User: How does this starting minibinder sit on its target, prefoldin subunit 3?

Target: MTTTNDSNKSDGMKNSLGIPSAIFLEDVDNFMRQEENQENAEVVLRRLDEQHSKYKFMEMNLFRKKRTLKRQIPDIKTSLDMLKLLKAKQDSEDTVDTQFMLCDDLYVKAKVPPTNKVGLWLGANVMLEYTLQDAEALLSKNLQTATKNLNQLENDLDFLRDQLTTTEVNMARVYNWDVKRRSAEKERSAPTL

Starting design: MKTLKELVKEAVEYVKENDLDFAFFEAGEDGRYVLAVERLKDGYLVFVRDFKEKRKMAIFEEN

This is the structural model for those sequences.
Amino acid sequence: MTTTNDSNKSDGMKNSLGIPSAIFLEDVDNFMRQEENQENAEVVLRRLDEQHSKYKFMEMNLFRKKRTLKRQIPDIKTSLDMLKLLKAKQDSEDTVDTQFMLCDDLYVKAKVPPTNKVGLWLGANVMLEYTLQDAEALLSKNLQTATKNLNQLENDLDFLRDQLTTTEVNMARVYNWDVKRRSAEKERSAPTL
Amino acid sequence: MKTLKELVKEAVEYVKENDLDFAFFEAGEDGRYVLAVERLKDGYLVFVRDFKEKRKMAIFEEN
Repeated sequence: MTTTNDSNKSDGMKNSLGIPSAIFLEDVDNFMRQEENQENAEVVLRRLDEQHSKYKFMEMNLFRKKRTLKRQIPDIKTSLDMLKLLKAKQDSEDTVDTQFMLCDDLYVKAKVPPTNKVGLWLGANVMLEYTLQDAEALLSKNLQTATKNLNQLENDLDFLRDQLTTTEVNMARVYNWDVKRRSAEKERSAPTL
Repeated sequence: MKTLKELVKEAVEYVKENDLDFAFFEAGEDGRYVLAVERLKDGYLVFVRDFKEKRKMAIFEEN
């Protein structure tokens, strides 16, 4: 098996996810003369189209991760804001007014007494009880991690965009090379008057 | 030749061994597959693009 992280045979630079670099074709004539290309534009364009499709698949998957992170980050921030409120009221007699969901689409008003603990969902259908301090520490770490991952993901998407553009430019250059070559062949085959 | 199941297991094992959260793999004969492996709390989610059959699939590897 070949991986994009370690086993990639690309001559281009890798990024942290192992996304291979597209190589800009500075000398299309020389590139087309290489043994594997056989001056055959159909073969080369098919190969570049497959490469382009692979980058599109990678882009789609990174967009999916980006949407997930963009949903999670506001939820974590809202939870941290609520923990600040609960911490502020922890040593007072003031209650927190809220709405409690009895079932889908049905809520009742509730008063939350001063508390020093909350339940947090940990994923995999696990909920555990935490002190307010421990919950804040955990959610702050999760927010930091999610924010870092989003920033890195945006960098990876920028890298992919550059590879897509390079691949599209290469396809255009090979297409123009082929048009020029076919025109030259027509002139050689044309009858002399 | 390795089956798609074997390639998915190798990709997941690579991600495990290197403690990665996400990675792409080009796999199969002539780069037939691209795998996107994402680590979740309960296992690994693998998105597969098959460039020969022009199909997509998702596979979950529990751990």

Advisor: It lays a sheet against a target helix. The binder's Phe22, Phe24 and Val34 cover a patch including target Phe57, Met58 and Leu62, and Phe24 also reaches Leu17 and Ile19 in a target loop. Binder Glu26 and Glu38 form salt bridges at the edges. All structures and outcomes here come from computation, not measurement.

User: The first step puts proline in place of Val34, which packs against target Lys54, Phe57 and Met58. How is predicted binding affected?

Advisor: Negatively, and no reliable pose emerges. Proline lacks a backbone NH and fits strands poorly, so it probably distorts the sheet. The starting design remains the incumbent, the best so far.

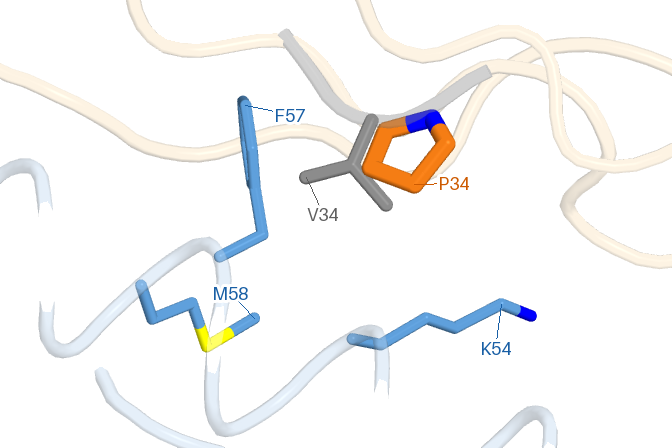
Proline in place of Val34, with the old side chain gray, the new one orange, and target Lys54, Phe57 and Met58 blue. Dashes in these pictures mark polar contacts in a single prediction; the text goes by what most predictions agree on, which may be fewer bonds.

User: Take leucine in place of Ala36, which touches target Asn61, and tyrosine in place of Phe47, which touches target Arg64. Would that hurt the grip?

Advisor: Yes, binding is predicted to weaken. The pose becomes uncertain. Added bulk may crowd the helix, but neither replacement can be blamed alone.

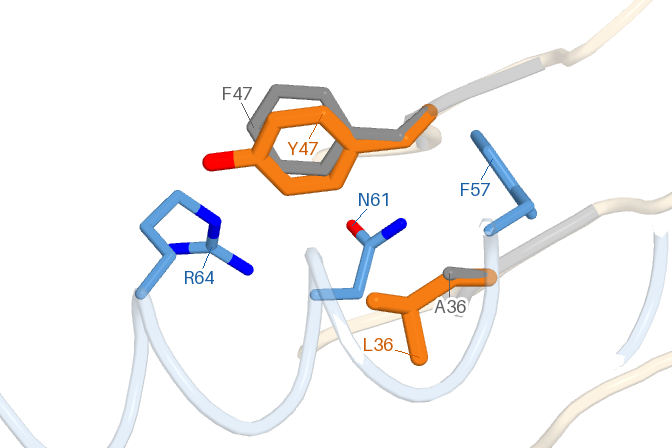
Leucine and tyrosine in place of Ala36 and Phe47, laid onto the earlier pose by target Phe57, Asn61 and Arg64.

User: Binder Gly31 hydrogen-bonds through its backbone to target Lys54. True or false: tyrosine in its place would outperform the incumbent.

Advisor: False, it is predicted to underperform, with no dependable placement. The binder's loop may need a backbone shape that glycine adopts most easily.

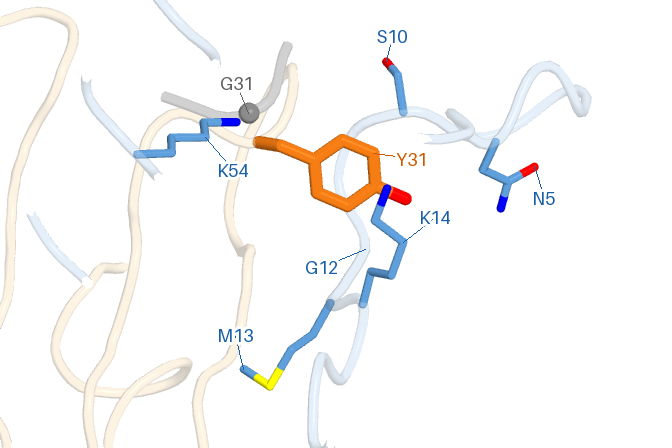
Tyrosine in place of Gly31, with target residues including Met13, Lys14 and Lys54.

User: Try glycine in place of Ala36, by target Asn61, and threonine in place of Phe51, which rests on target Ser53 and Lys54. Is binding up, down or flat?

Advisor: Down, in the prediction, and the pose is unsettled. Both remove nonpolar surface, and glycine may loosen the strand, but their effects cannot be separated.

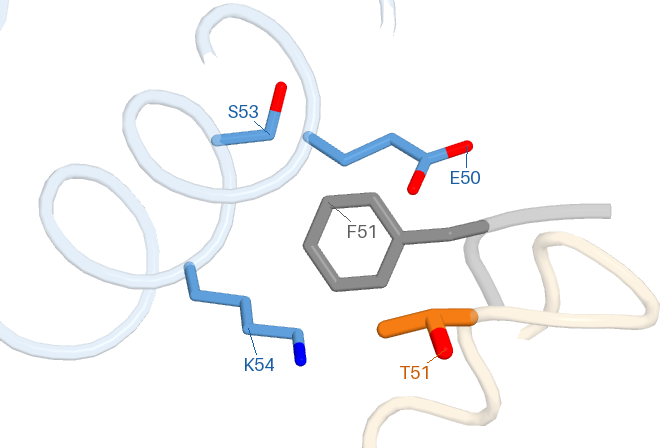
Threonine in place of Phe51, with target Glu50, Ser53 and Lys54.

User: What happens to binding with histidine in place of Ala23, which only grazes target Leu17?

Advisor: It is predicted to improve greatly, making this the incumbent. His23 hydrogen-bonds to the backbone of target Ser16 and packs against Leu17 and Gly18. A ring that offers both packing and a hydrogen bond probably helps secure this target loop.

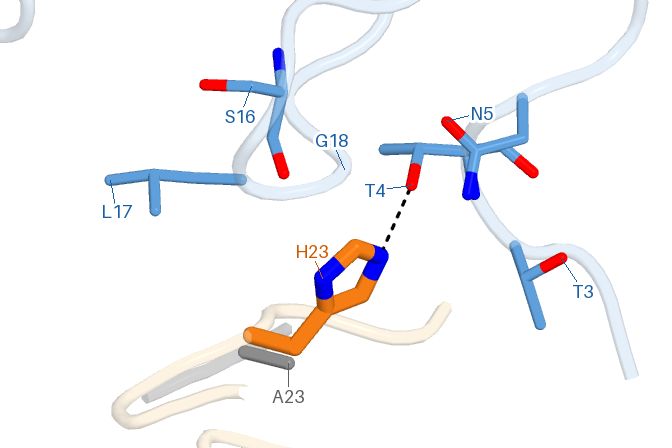
Histidine in place of Ala23, with target residues including Ser16, Leu17 and Gly18.

User: Neither Ala27 nor Asp30 of the binder has a lasting target contact. Would asparagine and glutamine in their respective places weaken the hold?

Advisor: Yes, the predicted loss is large, and there is no trustworthy pose. The contacts don't explain it, though the binder's own strand and turn could be disturbed.

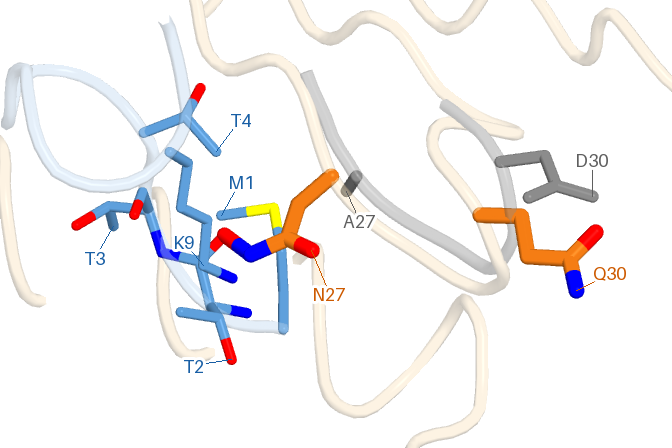
Asparagine and glutamine in place of Ala27 and Asp30, with target residues including Met1, Thr4 and Lys9.

User: Consider tyrosine in place of Phe25, which touches target Met1 and Thr3, and glutamate in place of Asp30, which has no steady partner. True or false: this beats the incumbent.

Advisor: False, it is expected to bind less well. Neither new residue keeps a target contact. Lost packing at the target's N-terminus may matter, though the glutamate could contribute too.

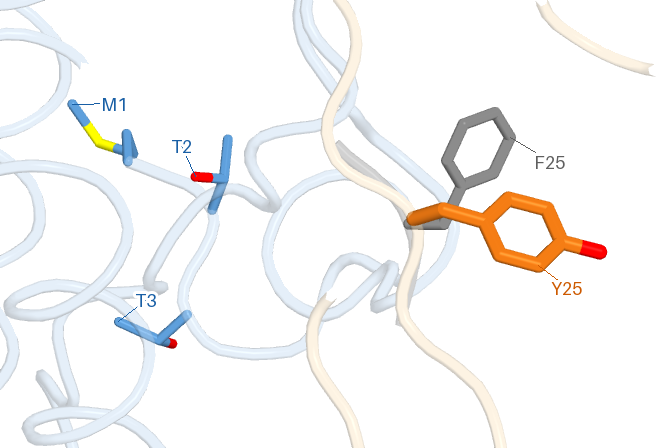
Tyrosine in place of Phe25, with target Met1, Thr2 and Thr3.

User: Now put asparagine in place of Phe47, against target Arg64, and valine in place of Phe51, against target Ser53 and Lys54. Up, down or flat?

Advisor: Up, as modelled, and the pair joins the incumbent. Asn47 packs against target Phe57, and Val51 against target Glu50 and Lys54. Binder Ala36 and Lys56 also gain contact with Phe57, while binder Arg49 hydrogen-bonds to target Ser53. Shedding two bulky rings may let the sheet settle more snugly, with the credit going to the pair.

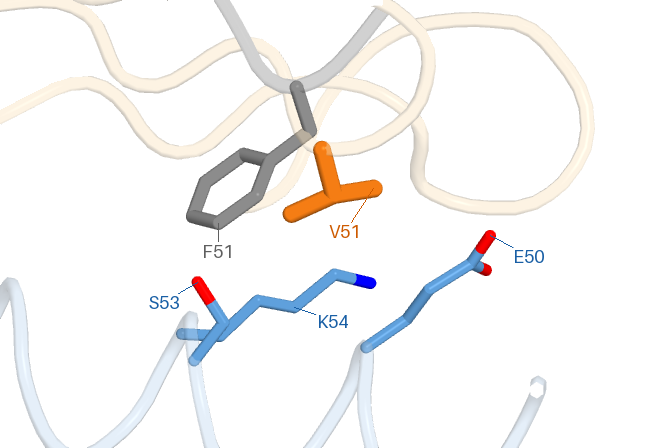
Valine in place of Phe51, with target Glu50, Ser53 and Lys54.

User: How does binding respond to tyrosine in place of Phe22, which lies against target Leu17, Leu62 and Lys65?

Advisor: Negatively, by prediction, so Phe22 stays. Tyrosine keeps the same partners, and binder Asn47 gains a hydrogen bond to target Asn61, so the contacts don't account for the loss. Perhaps the hydroxyl is costly to bury near the leucines.

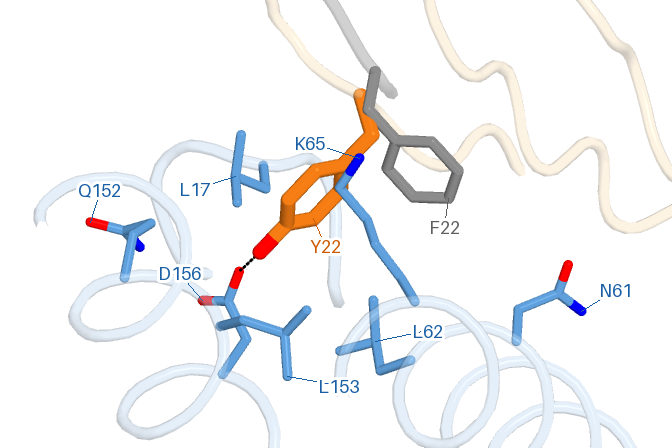
Tyrosine in place of Phe22, with target residues including Leu17, Leu62 and Lys65.

User: Binder Arg49 hydrogen-bonds to target Ser53 and packs against target Phe57, while binder Phe60 has no stable contact. Would tyrosine in place of Arg49 and tryptophan in place of Phe60 hurt?

Advisor: No, predicted binding improves, and both are carried forward. Tyr49 keeps the hydrogen bond and packs along target Ser53, Lys54 and Phe57. Its ring plausibly covers the helix better and removes a positive charge near Lys54. Trp60 makes no steady target contact, but an indirect contribution remains possible.

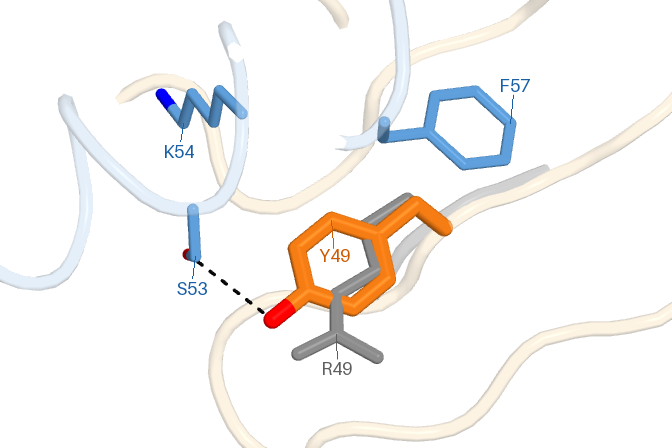
Tyrosine in place of Arg49, with target Ser53, Lys54 and Phe57.

User: Take methionine in place of Phe22, now touching target Leu17 and Lys65, and isoleucine in place of Lys56, touching target Phe57. True or false: this outperforms the incumbent.

Advisor: False, the prediction is a near tie, so the incumbent stands. Met22 retains only target Lys65, while Ile56 touches target Phe57 and Met60. Binder Ala36 and Asn47 also gain contacts on the helix, so gains may offset losses.

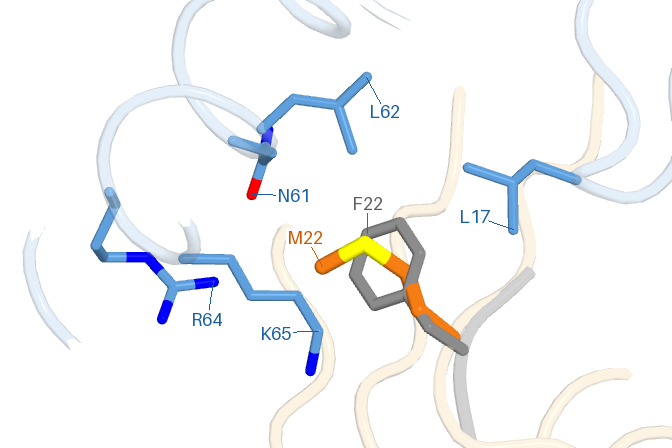
Methionine in place of Phe22, with target residues including Leu17, Leu62 and Lys65.

User: Pair methionine in place of Phe22, again by target Leu17 and Lys65, with proline in place of Glu62, which has no regular contact. Up, down or flat?

Advisor: Roughly flat in the prediction, and neither is kept. Met22 shifts to target Leu62, binder Pro62 makes no lasting contact, and binder Ala36 and Asn47 engage target Asn61. Flexible, nonpolar methionine seems a workable substitute for the ring.

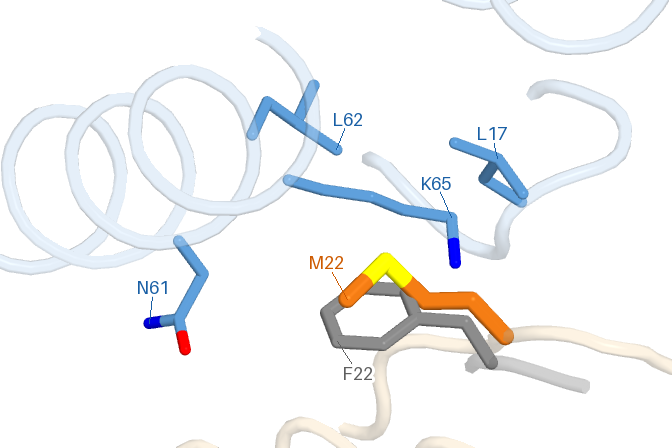
Methionine in place of Phe22, with target Leu17, Asn61, Leu62 and Lys65.

User: Binder Phe24 shares a backbone hydrogen bond with target Leu17 and packs against target Ile19, Met58, Asn61 and Leu62. Binder Ala36 just brushes target Phe57 and Asn61. How do lysine in place of Phe24 and glutamine in place of Ala36 affect binding?

Advisor: The predicted effect is strongly negative, leaving no credible pose. Lysine would put a charge into the largely nonpolar patch between loop and helix. That is a likely cause, but the glutamine may share the blame.

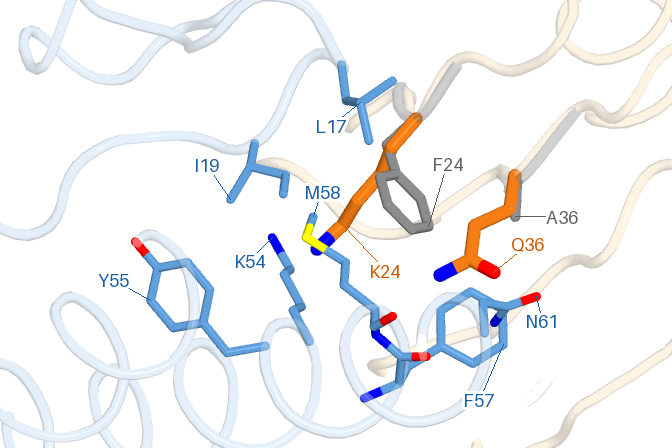
Lysine and glutamine in place of Phe24 and Ala36, laid onto the earlier pose by target residues including Ile19, Met58 and Asn61.

User: Binder Val34 sits on target Lys54, Phe57 and Met58, and binder Tyr49 on target Ser53, Lys54 and Phe57. Would phenylalanine in place of Val34 and valine in place of Tyr49 harm the grip?

Advisor: Yes, severely, according to the prediction, and the placement becomes doubtful. Phenylalanine may overfill a tight spot, while valine gives up tyrosine's reach and hydrogen bond. Either could be responsible.

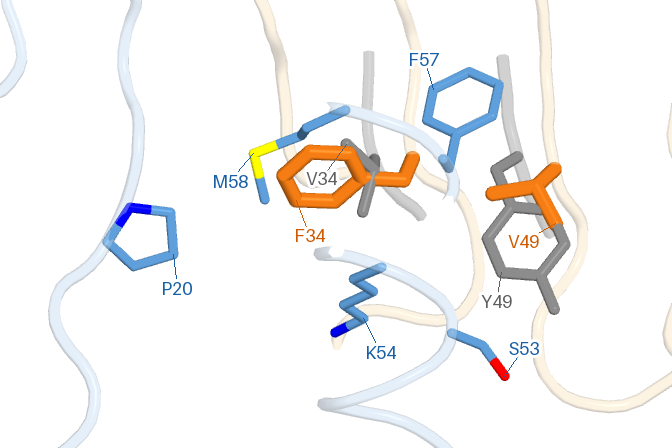
Phenylalanine and valine in place of Val34 and Tyr49, with target residues including Ser53, Phe57 and Met58.

User: Combine methionine in place of Phe22, by target Leu17 and Lys65, with arginine in place of His23, which holds target Ser16, Leu17 and Gly18. True or false: this surpasses the incumbent.

Advisor: False, predicted binding is about equal, so the incumbent stays. Met22 touches target Asn61 and Leu62, and binder Asn47 gains target Phe57 and Asn61. Arg23 loses target Gly18 but keeps Leu17 and the hydrogen bond to the Ser16 backbone, suggesting that these matter more than the ring itself.

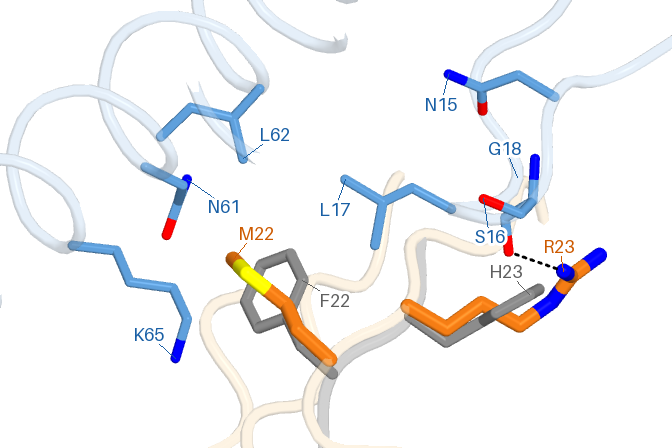
Methionine and arginine in place of Phe22 and His23, with target residues including Ser16, Leu17 and Leu62.

User: Which design comes out best?

Advisor: The one carrying His23, Asn47, Tyr49, Val51 and Trp60. It has a confidently modelled interface and is predicted to bind far better than the start.

Final design: MKTLKELVKEAVEYVKENDLDFHFFEAGEDGRYVLAVERLKDGYLVNVYDVKEKRKMAIWEEN

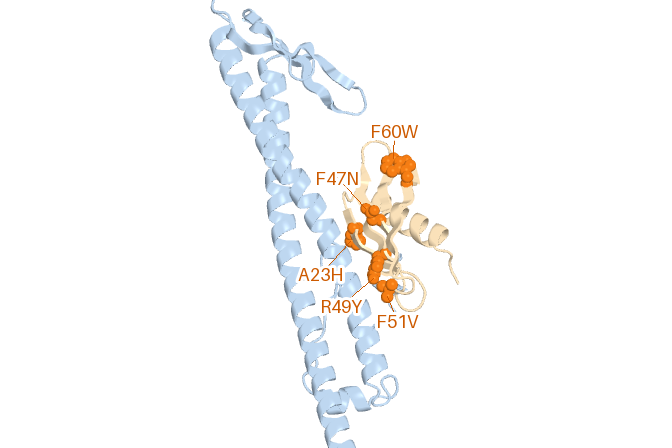
The final complex, with the target pale blue, the binder pale orange, and side chains that differ from the start as orange spheres.

User: What does this target want from a binder?

Advisor: The predictions favor holding its loop and helix together. On the binder, that means a side chain at 23, such as histidine, that hydrogen-bonds to the target's Ser16 backbone and packs against Leu17. Phe24 bridges loop and helix, beside a nonpolar residue at 22, either phenylalanine or methionine.

Along the helix, they favor compact Val34 and a hydrogen-bonding ring at 49, with the smaller Asn47 and Val51 as a pair. The best design also keeps Lys56 against target Phe57, Glu26 paired with target Lys14 and Lys54, Glu38 with target Lys65, and Lys41 bonded to the backbone of target Leu122.

They disfavor proline at 34 and tyrosine at 22 or 31. Paired replacements also counsel caution about charge at 24, bulk at 34, and changes to Phe25, Ala27, Asp30 or Ala36, although none of those is tested alone.